The binder covers a patch of a small peptidoglycan-associated lipoprotein from Salipaludibacillus, made up of a helical face, a neighbouring strand and nearby loops. The surface mixes hydrophobic side chains with acidic ones.

Target sequence: MLGKLNRWVMVMSLISFFCILSSCSNTKNISDNYPFLNDTEDNAPVTLLFSNESDLAEEHIYYDALIDVQQSYPDKLSNVIVISQEEDELIDYYNIDTYPTLLILDDLHIKLRIEGPQGLANIYEEVEFILLNSLEKAS

Starting design, an 84-residue minibinder: NNFKEYFERLISKLPDDEKDEILELIESILDKIEEADDDDDDDDDDDFDAEDALIKLIFILKILILSGGKNADFAISKLKKLLQ

This is the structural model for those sequences.
């Protein structure tokens, strides 16, 4: 018991310790792996939609609302980037635990977070409010 | 007919990035959907659900429209999965 289990306990402890150290990554470098976070084209915000394909009906409502916003405000809403649940680093960085999740970011900071089942009008109005009242652009 | 007009409207909004490959995949998926609907065999081994595939196709088109081509590689991968 002590001899062989001690080796396995040591190996598992070293693996766990290494994993803990890896999770203390530098948040300042998140955009190194996700360069679209630094996209300042026309000073528009970065808009992300975190997707889980298992909930397609709820995601369609988000897409319809966002397409409507893009049609109403073509110069204010940049292209929405859909993030798959395989992007673990980005998901962990923004603490995504519900799908779908919509984020609107200004300089990596969350200005809007909408999570889970929502009505089309609610999504449209919250996004519209942020685009018209909370974000500033430089000309 | 209403579906055809709706679908053509989605297609007209697609970004130009990789559009030829995307349109070829879309056409192939639509052909496969039509074949599944006209199948006289009610074989339980047929894994292709035409209604589900159409829903997923519309979803992928909306992603392309929203992303302006930035999710083109993601969309192509999903379109290929629908074809198997």
């Amino acid at each position: 018991m002590l001899g062989k289990l001690n080796r396995w306990v040591m190996v598992m402890s070293l693996i766990s310790f290494f994993c803990i150290l890896s999770s203390c990554s530098n948040t300042k470098n998140i955009s190194d792996n996700y360069p679209f976070l630094n996209d300042t084209e026309d000073n528009a915000p970065v808009t992300l939609l975190f997707s889980n394909e298992s909930d397609l009906a709820e995601e369609h409502i988000y897409y319809d609302a966002l397409i409507d916003v893009q049609q109403s405000y073509p110069d204010k809403l940049s292209n929405v980037i859909v993030i798959s649940q395989e992007e673990d680093e980005l998901i962990d960085y923004y603490n995504i635990d519900t799908y779908p999740t919509l984020l609107i970011l200004d300089d990596l900071h969350i200005k809007l977070r909408i999570e889970g089942p929502q009505g089309l009008a609610n999504i449209y109005e919250e996004v519209e409010f942020i685009l018209l009242n909370s974000l500033e652009k430089a000309s | 007919n209403n579906f055809k007009e709706y679908f053509e409207r989605l297609i007209s909004k697609l970004p130009d990035d990789e559009k030829d490959e995307i349109l070829e995949l879309i056409e192939s998926i639509l052909d496969k959907i039509e074949e599944a609907d006209d199948d006289d065999d009610d074989d339980d081994d047929d894994d292709f659900d035409a209604e589900d595939a159409l829903i997923k196709l519309i979803f992928i088109l909306k992603i392309l429209i929203l992303s302006g081509g930035k999710n083109a590689d993601f969309a192509i991968s999903k379109l290929k999965k629908l074809l198997q």

All structures and binding outcomes here are computed rather than measured. Substitutions are always in the binder, and each variant is compared with the incumbent, the best design so far, which is initially the starting design.

## Variant 1

Does F59P/L66N gain or lose affinity for the target?

Result: It loses much of its predicted affinity. In binder helix 3, Phe59 lies against target Leu56, His60 and Tyr63, while Leu66 nestles among target Tyr63, Leu66, Ile67 and Val80. The variant cannot be placed reliably, but proline may disrupt the helix and polar asparagine seems ill suited to a hydrophobic pocket.

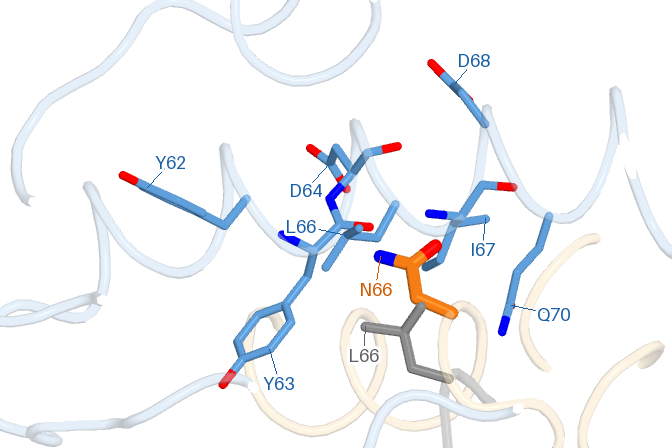
L66N overlaid on the incumbent's pose near target Tyr63, Leu66 and Ile67, with the old side chain gray, the new orange and target residues blue. Dashes in these pictures mark polar contacts in a single prediction; the text goes by what most predictions agree on, which may be fewer bonds.

## Variant 2

After I63M/N71W, how well does the binder bind?

Result: Less well, the prediction suggests. Binder Ile63 touches target Tyr63 and Val82, and Asn71, in helix 4, hydrogen-bonds to the Val82 backbone. Bulky tryptophan may be unable to keep that bond, though the new pose is uncertain.

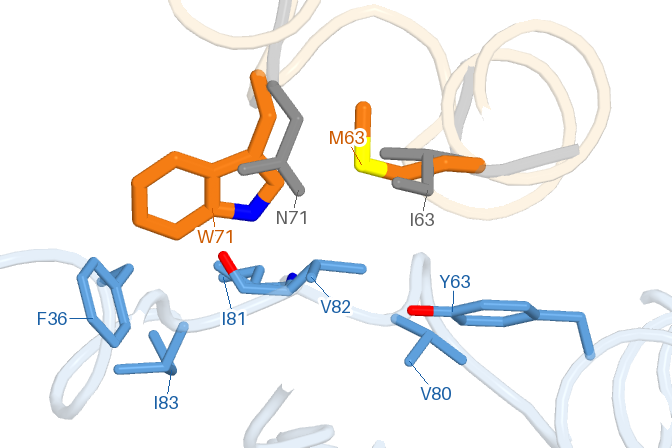
I63M/N71W overlaid on the incumbent's pose near target Tyr63 and Val82.

## Variant 3

Is binding lower or higher after F59M/K62A?

Result: Predicted binding is lower. Binder Lys62, in helix 3, forms a salt bridge with target Asp64, hydrogen-bonds to His60 and rests on Tyr63 and Ile67. Alanine has neither the charge nor the reach for this. No dependable pose emerges, and methionine's part is unclear.

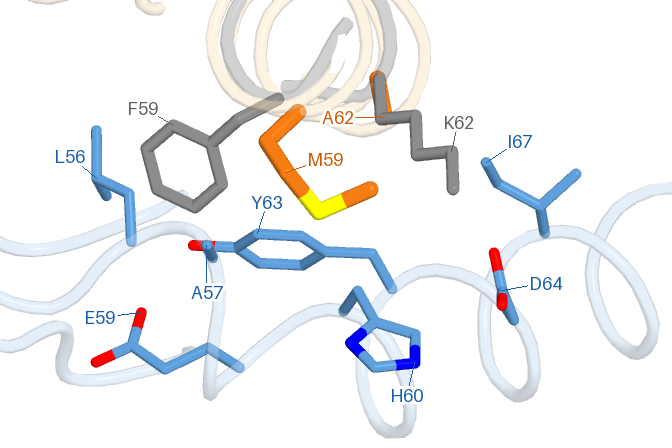
F59M/K62A near target Leu56, His60 and Asp64.

## Variant 4

What does K62R/I63A/K78H do to binding?

Result: It weakens predicted binding and leaves the pose in doubt. Arginine keeps the charge at 62, but alanine offers less hydrophobic surface to target Tyr63 and Val82. Mostly neutral histidine is also unlikely to preserve the salt bridge from binder Lys78, in helix 4, to target Glu53.

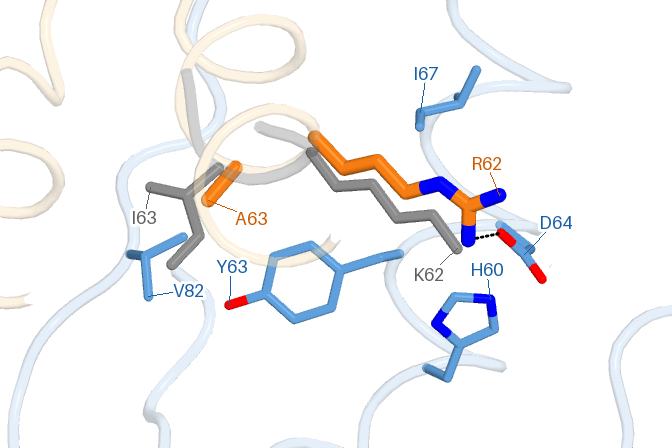
K62R and I63A near target Tyr63, Asp64 and Val82.

## Variant 5

Does binding drop with F59H/L66Y/K70H?

Result: Yes, predicted binding drops sharply. Binder Lys70, in helix 4, pairs with target Asp39 and leans on Ile81. Histidine probably forfeits that pairing, and tyrosine may crowd the pocket around binder position 66, but no trustworthy pose confirms either.

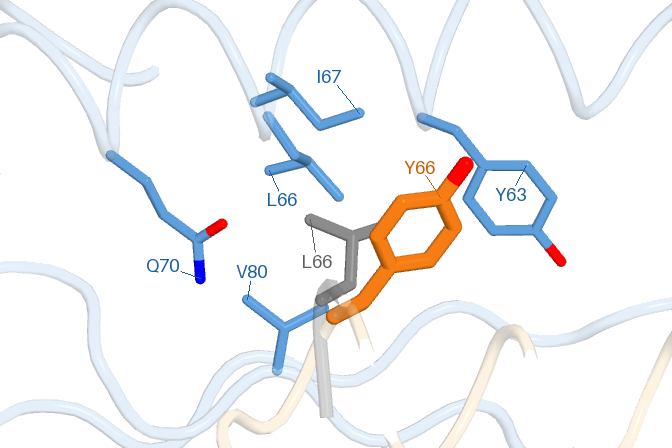
L66Y near target Tyr63, Leu66, Ile67 and Val80.

## Variant 6

How does K62E/L66W affect recognition of the target?

Result: Predicted recognition suffers badly, and placement is unreliable. Glutamate would put a negative charge beside target Asp64, while tryptophan may be too large for the space leucine fills.

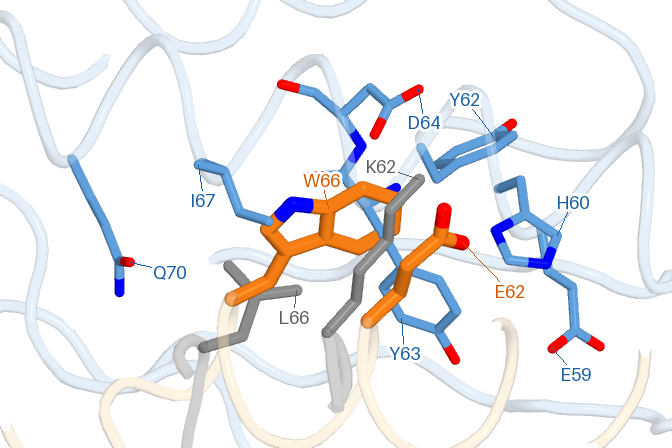
K62E/L66W overlaid on the incumbent's pose near target Tyr63, Asp64 and Ile67.

## Variant 7

Does I55H/K70S/N71F gain or lose affinity?

Result: It loses predicted affinity, with no clear pose. Binder Ile55, in helix 3, only grazes target His60, so the other changes are likelier causes. Serine cannot form a salt bridge with target Asp39, and phenylalanine's side chain cannot hydrogen-bond to the Val82 backbone.

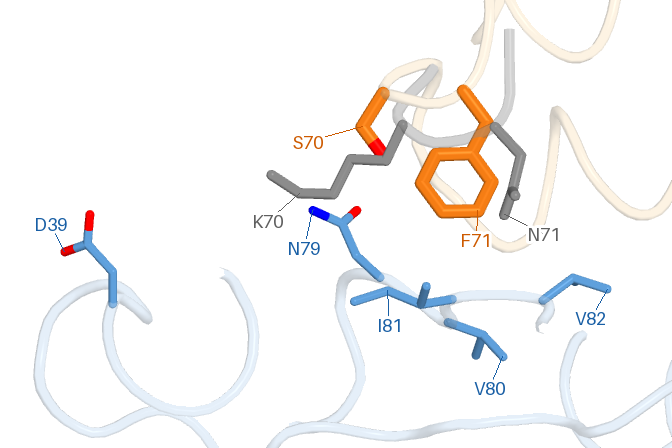
K70S and N71F near target Asp39, Ile81 and Val82.

## Variant 8

How well does the binder bind after I65N/F74T?

Result: Probably less well than before. Binder Ile65, in helix 3, brushes target Gln70, whereas Asn65 rests on Ile67. In helix 4, Thr74 gives up Phe74's light contact with target Glu53 and Ser84. Binder Lys70 gains a hydrogen bond to target Asn79, but binder Leu66 loses its backbone bond to Val80, so a small shift in fit may contribute.

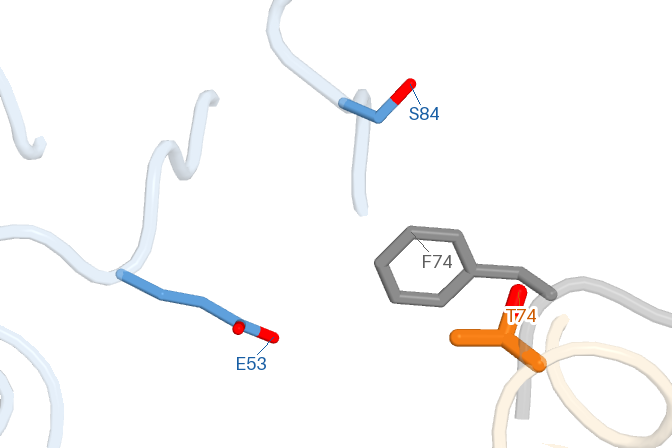
F74T near target Glu53 and Ser84.

## Variant 9

Is binding lower or higher after I65V/G68D/K70R?

Result: Lower in the prediction, which gives no firm pose. Binder Gly68 sits in the loop between helices 3 and 4, just reaching target Asn79. Aspartate might be unwelcome near an acidic surface, but the other changes are conservative and the contacts do not settle the cause.

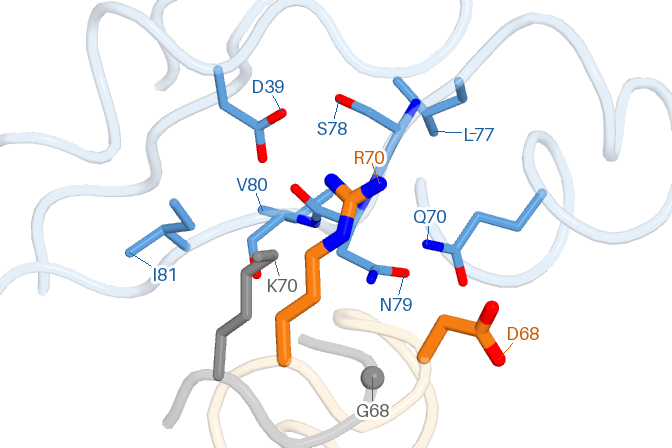
G68D and K70R overlaid on the incumbent's pose near target Asp39 and Asn79.

## Variant 10

What does N1S/F59S do to binding?

Result: It strengthens predicted binding, and this variant becomes the incumbent. Binder position 1 has no lasting target contact before or after. Ser59 keeps only target His60 of phenylalanine's three partners, and binder Ile58 now meets His60 too. A smaller side chain may let the helix settle better, although the two substitutions are not tested separately.

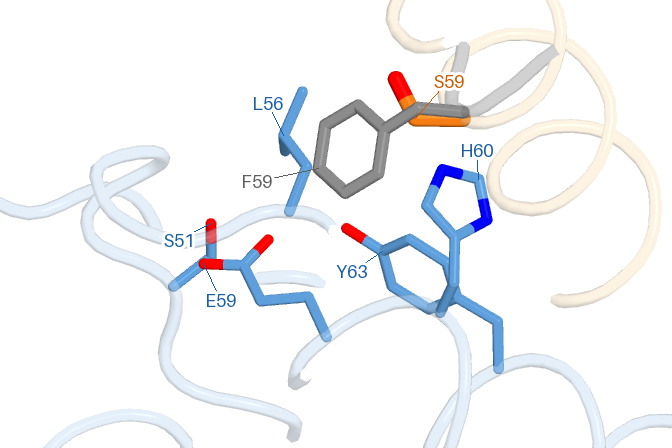
F59S near target Leu56, His60 and Tyr63.

## Variant 11

Does binding drop with K62E/S67H?

Result: Yes, predicted binding falls steeply, and the pose is uncertain. Glutamate again threatens to repel target Asp64. Binder Ser67, at the end of helix 3, skims target Ser78, Asn79 and Val80, where a ring may not fit.

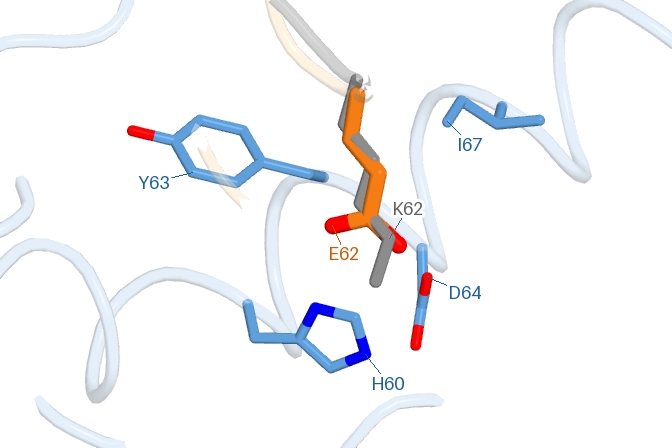
K62E near target His60, Tyr63 and Asp64.

## Variant 12

How does S59F/I63Y affect recognition?

Result: Predicted recognition suffers. Binder Phe59 regains target Leu56 and Tyr63, but the tyrosine at binder position 63 touches only Val82, losing isoleucine's contact with target Tyr63. Either ring could be responsible, and restoring contacts evidently does not guarantee a gain.

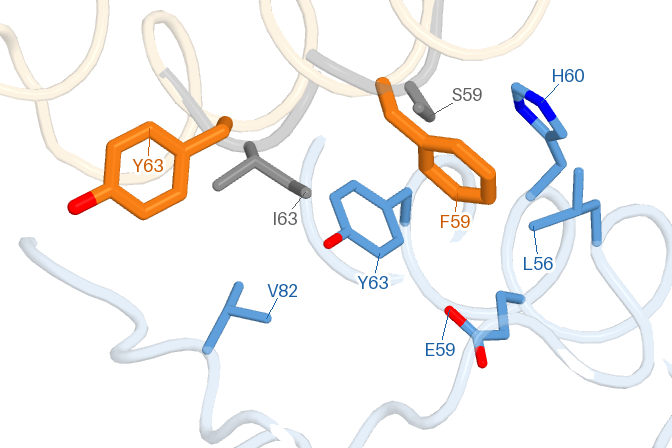
S59F/I63Y near target Leu56, His60, Tyr63 and Val82.

## Variant 13

Does I63F/I65T/K78M gain or lose affinity?

Result: Predicted affinity falls a long way, with no reliable pose. Phenylalanine may fit poorly against target Tyr63 and Val82, threonine is more polar than the isoleucine now touching target Ile67, and methionine cannot form a salt bridge with Glu53. Their shares cannot be separated.

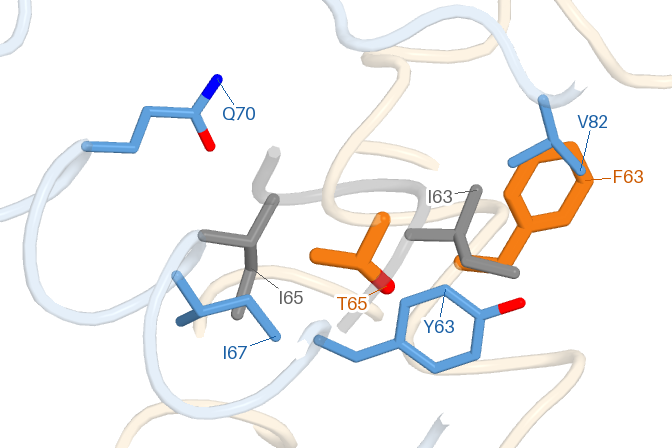
I63F and I65T near target Tyr63, Ile67 and Val82.

## Variant 14

After K62L/S67A/K70M, how well does the binder bind?

Result: Probably far less well, and its position is unresolved. In the incumbent, binder Lys62 pairs with target Asp64 and Lys70 with Glu41. Leucine and methionine keep hydrocarbon bulk but remove both charges, a plausible cost on this acidic surface. Alanine also removes a hydroxyl beside the target strand.

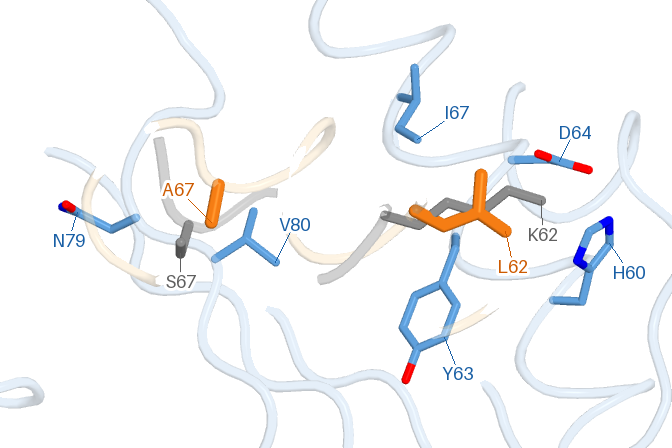
K62L and S67A near target Asp64, Asn79 and Val80.

## Variant 15

Is binding lower or higher after L66Q/S67T?

Result: Predicted binding is much lower. Glutamine would bring a polar amide among target Tyr63, Leu66, Ile67 and Val80, and threonine adds a branch next to the strand. Both explanations are tentative because the pose is doubtful.

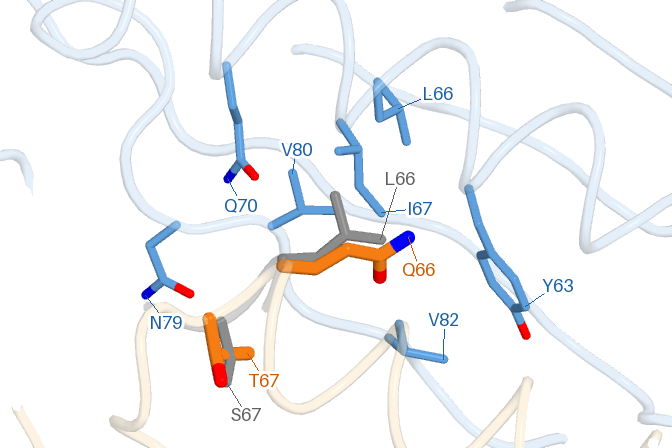
L66Q/S67T overlaid on the incumbent's pose near target Tyr63, Ile67 and Val80.

## Variant 16

What does K13R/G68H do to binding?

Result: It strengthens predicted binding, making this the new incumbent. Binder position 13, in helix 1, stays clear of the target. His68 rests on target Ser78, which glycine only brushed, and binder Lys70 gains a hydrogen bond to the Ser78 backbone. This closer loop contact may outweigh the lost backbone bond between binder Leu66 and target Val80.

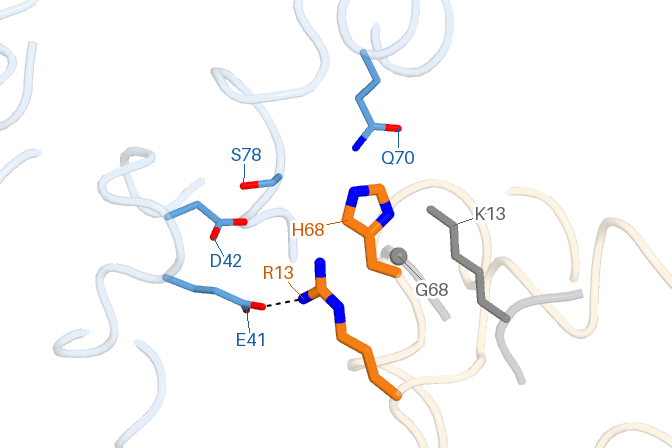
K13R/G68H, with target Glu41, Asp42, Gln70 and Ser78 drawn.

## Variant 17

Does binding drop with E8R/F74L/K78L?

Result: No, predicted binding climbs, and this variant takes over as incumbent. Binder position 8, in helix 1, makes no steady contact. Leu74 meets target Val82, whereas phenylalanine met Ser84, and Leu78 trades the Glu53 salt bridge for contact with target Leu56. Both leucines thus find hydrophobic partners, which may explain the gain.

Helix 3 adjusts too. Binder Ile55 reaches target Ala57, and Ser59 touches Leu56 and hydrogen-bonds to its backbone, while binder Ile58 and Lys62 let go of His60.

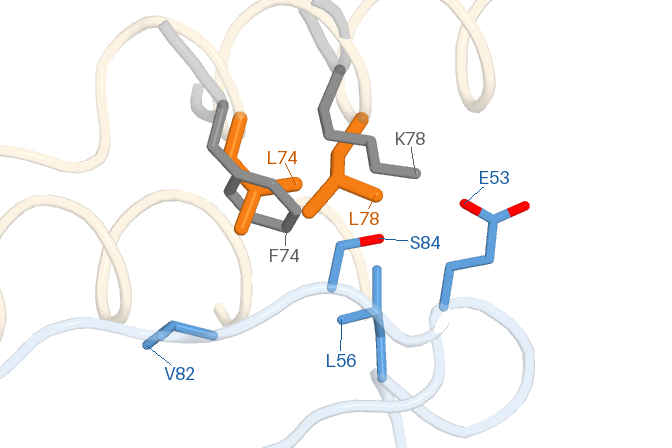
F74L and K78L near target Glu53, Leu56, Val82 and Ser84.

## Variant 18

How does K62R/L66F/H68N affect recognition?

Result: Predicted recognition suffers severely, and no convincing pose is found. Phenylalanine may overfill the pocket around binder position 66, arginine changes the shape of the group facing target Asp64, and asparagine removes the ring resting on target Ser78.

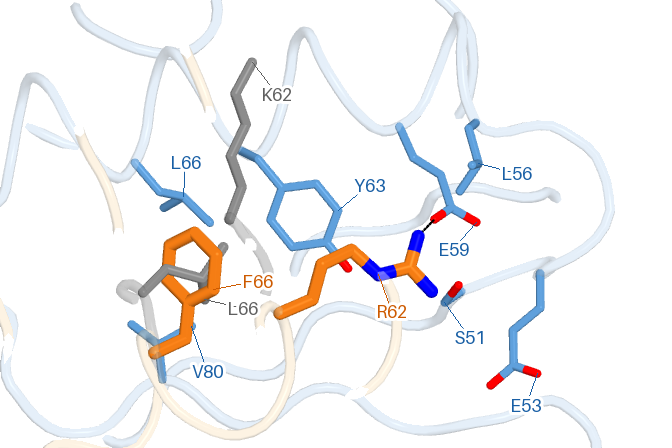
K62R and L66F, with target Tyr63, Leu66 and Val80 drawn.

## What the target favors

The best design is variant 17, which carries N1S/E8R/K13R/F59S/G68H/F74L/K78L. Its interface is confidently modelled, and it is predicted to bind far better than the starting design.

Final sequence: SNFKEYFRRLISRLPDDEKDEILELIESILDKIEEADDDDDDDDDDDFDAEDALIKLISILKILILSHGKNADLAISLLKKLLQ

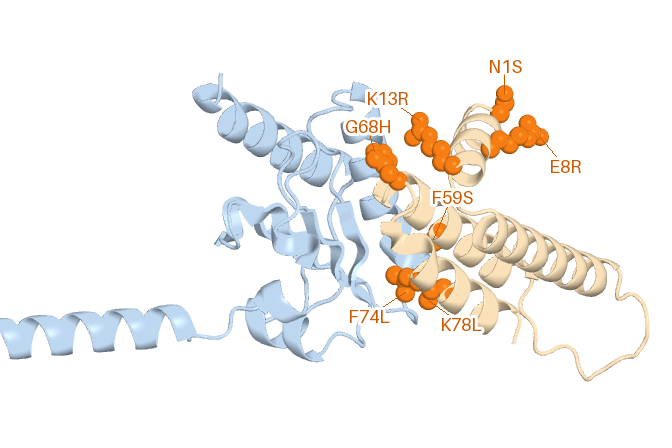
The final complex, with the target pale blue, the binder pale orange and side chains that differ from the start as orange spheres.

Every variant combines substitutions, so preferences at single positions are inferences. The predictions favor an aliphatic core, with binder Leu66 among target Tyr63, Leu66, Ile67 and Val80, binder Ile63 against target Tyr63 and Val82, and binder Ile65 on target Ile67. Leucines at 74 and 78 extend this core to target Val82 and Leu56.

Around it, they favor lysines facing acids: binder Lys62 with target Asp64, Lys70 with Glu41, and Lys81 with Glu53 and Glu86. Small polar side chains suit binder positions 59 and 71, where serine and asparagine hydrogen-bond to the target backbone, and histidine suits position 68 beside target Ser78.

The predictions argue against polar or aromatic replacements for binder Leu66 and against replacing Ser67, since every such variant loses heavily. They also disfavor rings at 63 or 71 and giving up lysine at 62 or 70, even for arginine, with an acid at 62 looking especially unsuitable.